Mutating a minibinder against a YdeI/OmpD-associated protein

The target is the protein "Bacteriocin-protection, YdeI or OmpD-Associated" from the Terrabacteria group.

Target sequence: MERDEQASNPATPVPPSSSSHPATWNFDYPVYHAETRAQVRAWLLHNHRTAPGLWLCSWRTPTGRPRCPYPEVVEEAICVGWVDSTMNILDEERGLQLLAPRRPKSTWTRLNRQRVADMEAAGLMTEAGRRAVEAAKANGYWTILDPVEDLIEPDELARALDAEPAARAAWDAFPPSARKQMLWWVISAVREATRDKRIATIVTKAARGERAT

Starting binder sequence: DDDDDDDLDDQDIFFELLMALRAFSGNSSPQVSINKEDFQFYSRRELKRLLRVLRRAVSQGISLDRDMARDFLRDNGISGSLAEALLSQFSR

All structures and effects on binding described here are computed predictions, not measurements.

1. What does I34H+N35Q+K36Y do to the starting binder? In this loop, I34 forms a backbone hydrogen bond with target M87, N35 grazes target T86, and K36 has a salt bridge to target D84, a hydrogen bond to Y70 and contact with M87. Predicted binding is much weaker. The binder shifts, H34 and Q35 only brush the target, and Y36 rests against target D84 and S85. Losing the backbone pairing with this strand is a plausible cause.

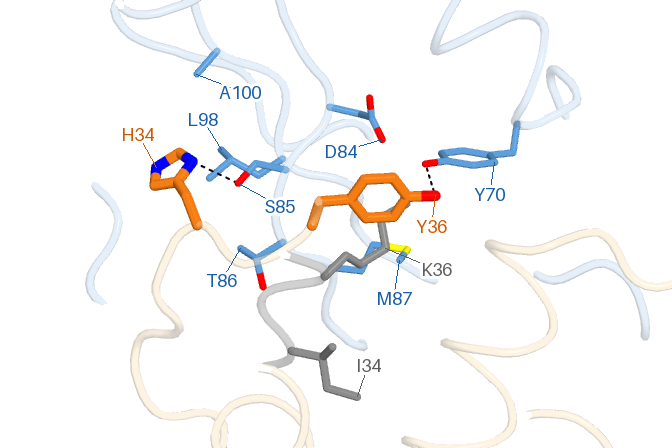
K36Y and I34H, with old side chains gray, new ones orange and target residues, including D84, S85 and M87, blue. Dashes in these pictures mark polar contacts in a single prediction; the text follows the consensus of the predictions, so the two can differ.

2. How does Q11P+K36L+Y42F compare with the start? Besides K36, this changes the first helix's Q11, which touches target Y70 and M87 and hydrogen-bonds to Q97, and loop residue Y42, which touches target S177 and bonds to Q181. Predicted affinity is about the same. The side-chain bonds disappear, but P11 and F42 stay in contact, and L36 meets target M87 and pairs with the S85 backbone, which may compensate.

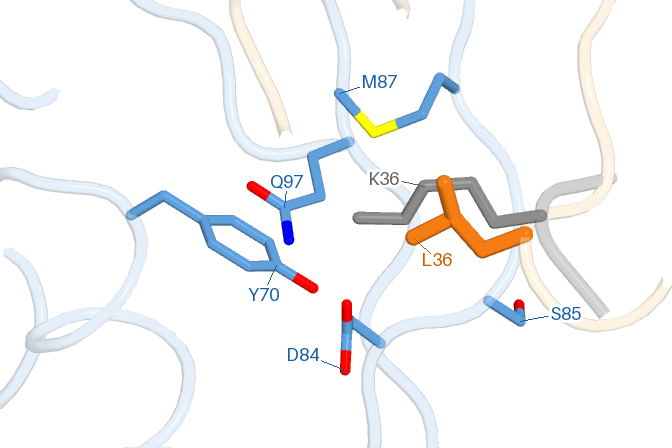
K36L beside target D84, S85 and M87.

3. What follows from K36A+F41W+E46A? Binder K36 holds target D84, loop residue F41 nestles among target L145, V148, K180, Q181 and W184, and the second helix's E46 hydrogen-bonds to target S177. The result is a large predicted loss. W41 keeps its predecessor's neighbors, whereas A36 reaches only target S85 and A46 has no steady partner, so the alanines are the likelier cause.

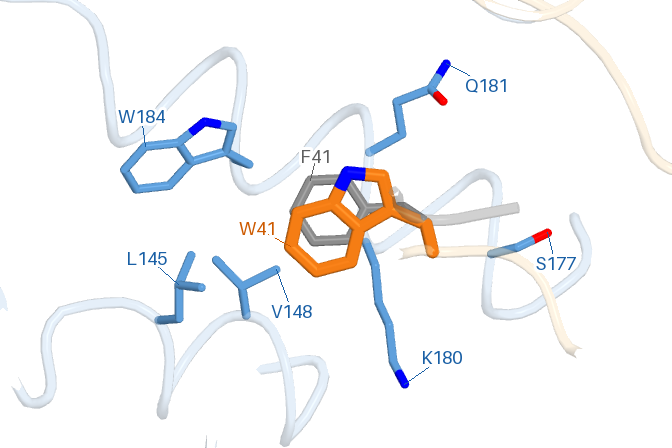
F41W among target L145, V148, K180 and W184.

4. What about S33D+I34T+F41L? Binder loop residue S33 skims target T86, M87 and N88, I34 pairs with that strand, and F41 occupies the patch around target W184. This design is expected to be a far weaker binder. It cannot be placed reliably on the target, so contacts offer no explanation. Shrinking two hydrophobic side chains may loosen both sites at once.

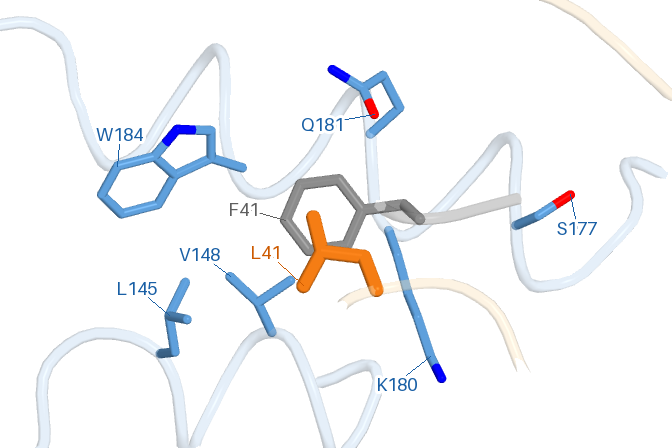
F41L with target V148, Q181 and W184.

5. Does E16L+F41W+Y42F change anything? E16, in the binder's first helix, forms a salt bridge with target R60, while F41 and Y42 both lie against target Q181. Predicted binding is essentially unchanged. L16 hardly reaches target R60 and F42 loses its hydrogen bond, but W41 adds target E149 and binder F15 gains target R60 and I89. The patch apparently has room for a larger aromatic ring.

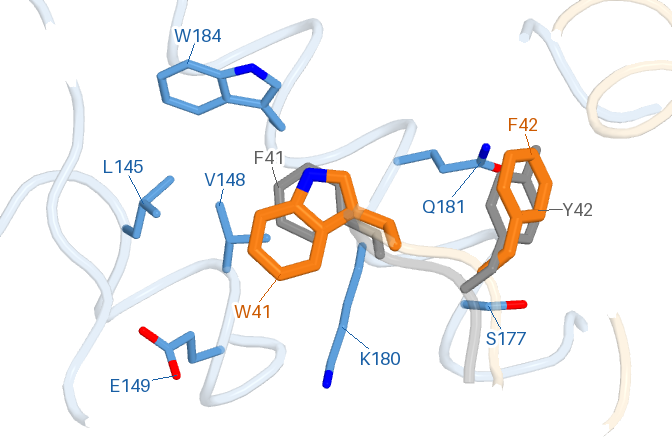
F41W and Y42F near target E149, Q181 and W184.

6. How does S33T+N35H+K48L fare? Binder S33 and N35 lightly touch the strand around target T86, and K48, in the second helix, has no steady contact. Predicted affinity increases, and this design replaces the start as the baseline. T33 sits against target T86 and N88, H35 touches and hydrogen-bonds to target T86, and L48 stays off the interface. A closer fit along the strand probably explains the gain, though no mutation is tested alone.

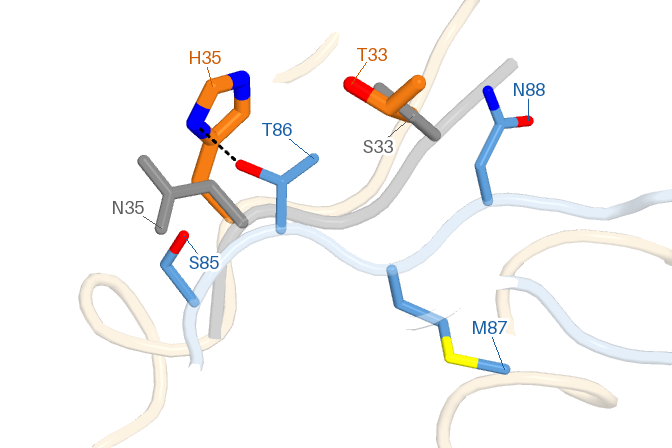
S33T and N35H along target T86, M87 and N88.

7. What does L18A+Q31H+K36L do to this baseline? L18, in the binder's first helix, leans on target N88 and I89, loop residue Q31 has no steady partner, and K36 bonds to target Y70, D84 and now Q97. Predicted binding is weaker. A18 retains only target I89, H31 reaches target W25, L36 pairs with target S85, and binder H35 loses its hydrogen bond. Since round 2 tolerates K36L, the smaller side chain at 18 is a reasonable suspect.

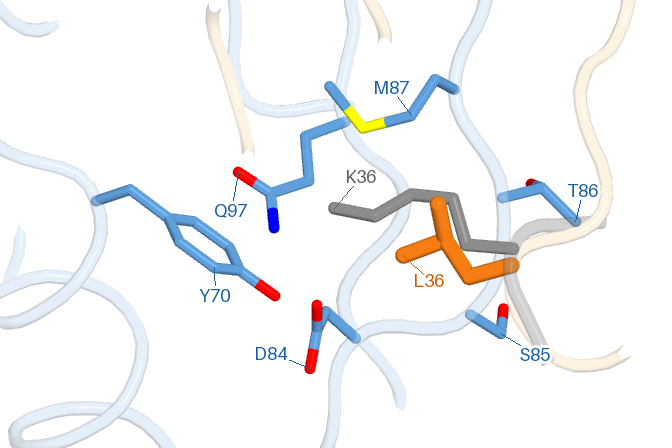
K36L with target Y70, D84, S85 and Q97.

8. What is the effect of D12T+F15W+H35T? In the binder's first helix, D12 hydrogen-bonds to target T61 and F15 covers target R60, M87, I89 and G95; in the loop, H35 bonds to target T86. The combination is expected to hurt considerably. T12 adds a bond to target R67 and W15 bonds to the target backbone at N88 and L96, but T35 nearly loses contact. The bulky tryptophan may disturb the fit while the loop's hold loosens.

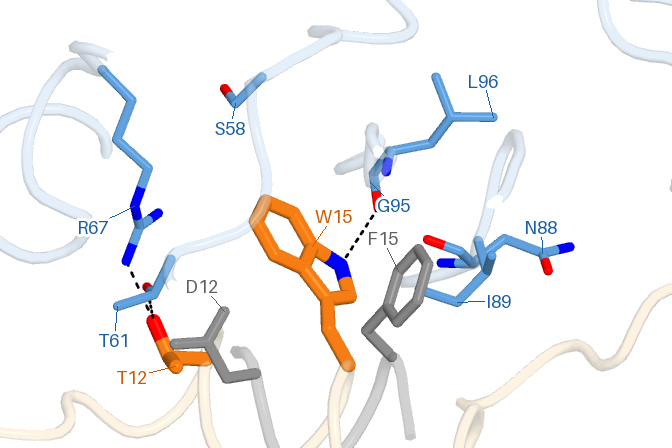
F15W and D12T near target T61, R67, N88 and L96.

9. Where does D12T+K36H+F41L lead? Binder D12 bonds to target T61, K36 pairs with the charge of target D84, and F41 fills the patch beside target W184. Predicted affinity decreases sharply. The binder shifts; T12 and H36 hydrogen-bond to target T61 and D84 respectively, but L41 touches only target K180. Together with round 4, this suggests that leucine cannot replace the broad aromatic face.

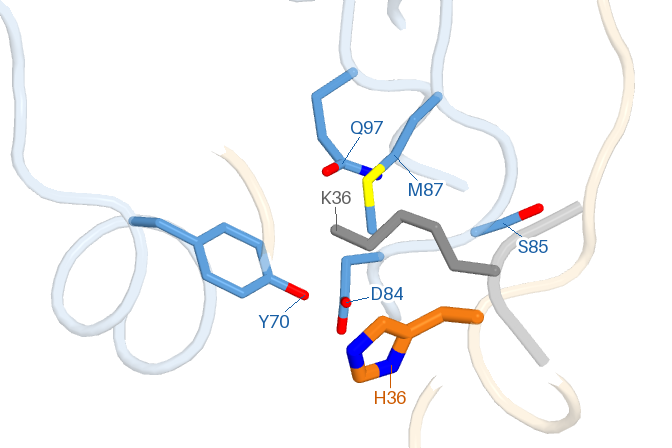
K36H beside target Y70, D84 and S85.

10. What happens with F14L+M19Y+Q31H? In the binder's first helix, F14 grazes target M87 and M19 touches target I89, while loop residue Q31 lacks a steady contact. There is a predicted gain, and all three mutations join the baseline. L14 settles against target M87, and H31 brushes target W25. Y19 spans target R60, I89 and E92 and hydrogen-bonds to the backbone of D91 and R94. Its ring and hydroxyl seem well suited to this partly polar site, though their contribution is not isolated.

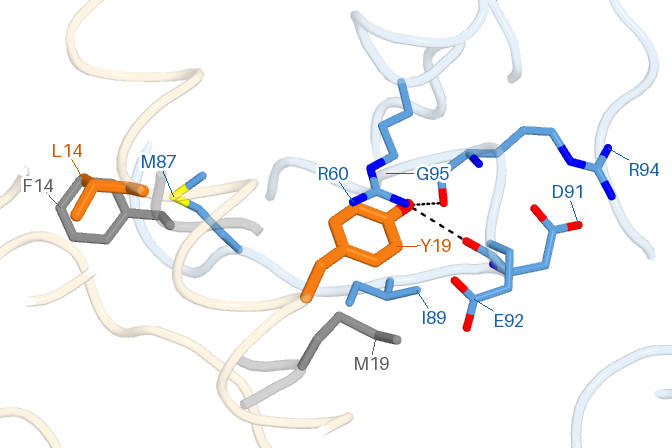
M19Y and F14L among target R60, M87, I89, D91 and R94.

11. How does the new baseline respond to Q11P+K36L+Y42W? Binder Q11 bonds to target Q97, K36 to target Y70 and D84, and Y42 to target Q181. Predicted binding is far weaker. P11 and L36 sit much as in round 2, but W42 leaves target Q181 and only skims S177. That round has phenylalanine at 42, so tryptophan may be too large here, although the baselines also differ.

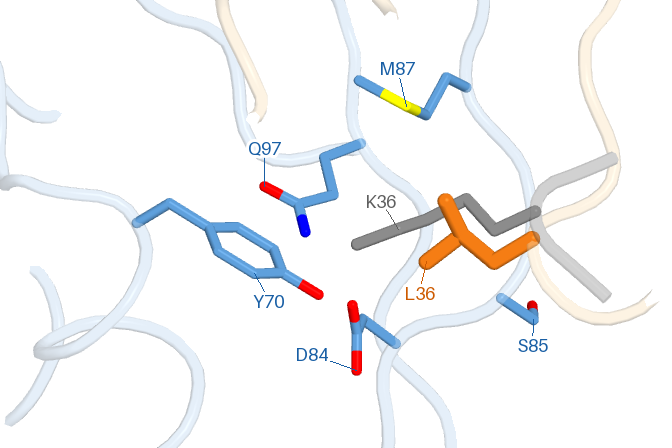
K36L next to target D84, S85 and M87.

12. What comes of S28E+K36L+S81D? Binder loop residue S28 has no steady partner, K36 bridges to target D84, and the fourth helix's S81 just reaches target Q181 and R211. Predicted affinity holds about level, and the baseline stays. E28 remains free, L36 lies along target D84, S85 and M87, and D81 gains a hydrogen bond to target Q181 and a salt bridge to R211. The new charge pair may offset the lost one.

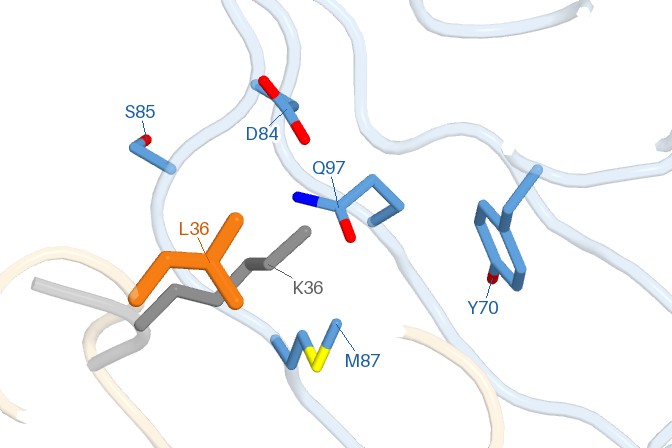
K36L amid target Y70, D84, S85 and M87.

13. How does Q11E+L18I+I34Q turn out? All three binder residues touch target M87; Q11 also meets target Y70 and Q97, and L18 target N88 and I89. A large predicted loss follows. I18 and Q34 preserve their contacts, and E11 keeps only target Y70, as the tolerated proline does in round 2. These contacts therefore explain little. Added negative charge, or a polar glutamine against target M87, may be responsible.

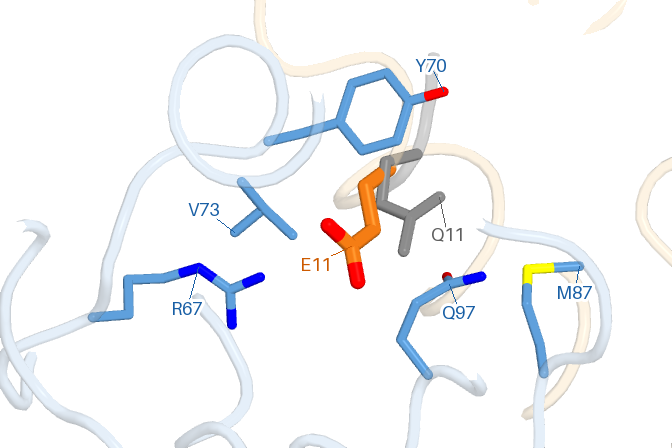
Q11E near target Y70, M87 and Q97.

14. What does P30L+I34V+F41Y bring? Binder loop residue P30 has no steady contact, I34 pairs with target M87, and F41 meets target V148, K180, Q181 and W184. The design is expected to be a much weaker binder. L30 and V34 behave like their predecessors, but Y41 loses target W184 and binder Y42 loses its bond to target Q181. The added hydroxyl may fit poorly in this partly hydrophobic patch.

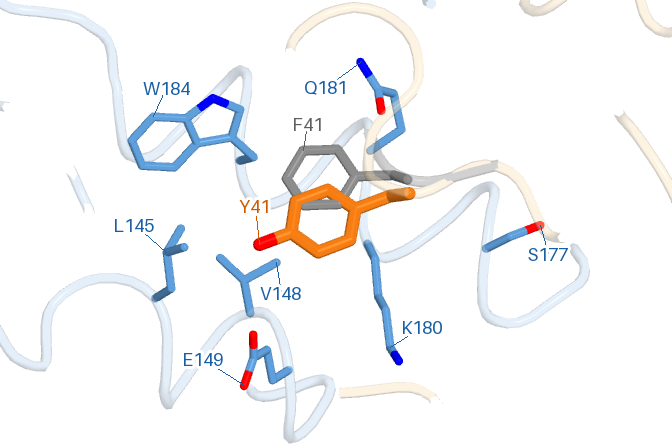
F41Y among target V148, Q181 and W184.

15. What does L14N+E16Q+R22K do in the binder's first helix? L14 touches target M87, E16 bridges to target R60, and R22 hydrogen-bonds to target N88 and rests on I89. Predicted affinity decreases greatly. N14 still meets target M87, but Q16 and K22 largely disengage, as does binder T33. Round 5 loses the same salt bridge without net cost, so the likelier causes are a polar group against methionine and the loss of arginine's reach.

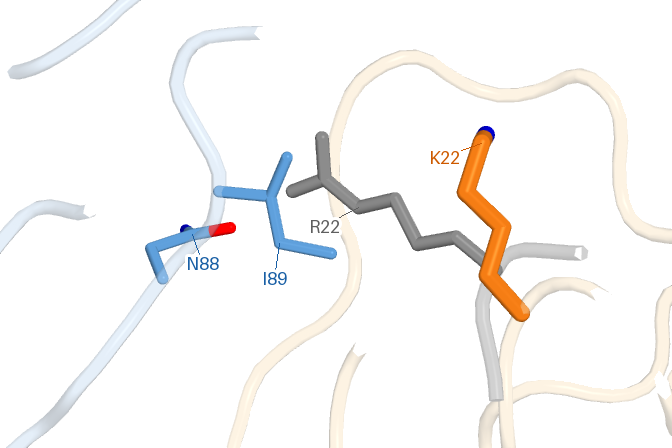
R22K beside target N88 and I89.

The best design comes from round 10 and carries F14L+M19Y+Q31H+S33T+N35H+K48L. Its predicted binding is much stronger than the start's, and its interface is modelled with confidence.

Final binder sequence: DDDDDDDLDDQDILFELLYALRAFSGNSSPHVTIHKEDFQFYSRRELLRLLRVLRRAVSQGISLDRDMARDFLRDNGISGSLAEALLSQFSR

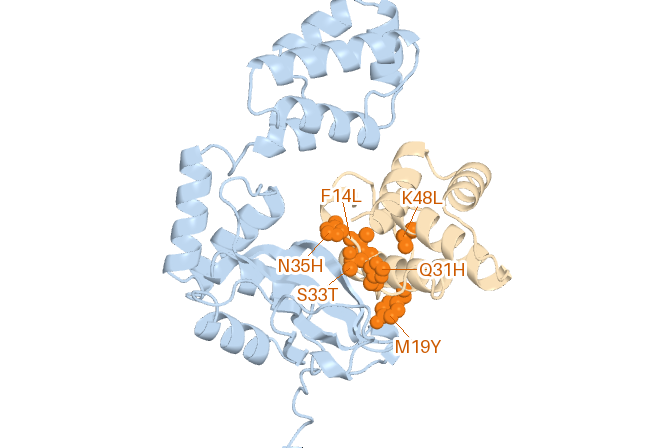
The final complex, with the target pale blue, the binder pale orange and side chains that differ from the start as orange spheres.

The predictions favor a binder that grips the target's D84 to I89 strand with both a helix and a loop. On the helix, that means hydrophobic L14, F15 and L18 around target M87, tyrosine at 19 reaching the target backbone, and arginine at 22. On the loop, it means a hydrophobic, backbone-paired I34 flanked by T33 and H35. At the target's helical patch around Q181 and W184, they favor phenylalanine or tryptophan at binder position 41 and tyrosine or phenylalanine at 42. The salt bridges of binder E16 and K36 appear negotiable, since leucine is tolerated at each in some combinations.

Designs with predicted losses suggest avoiding polar residues at binder positions 14 and 34, alanine at 18, tryptophan at 15 or 42, and leucine or tyrosine at 41. Each of these preferences is inferred from mutations made in combination.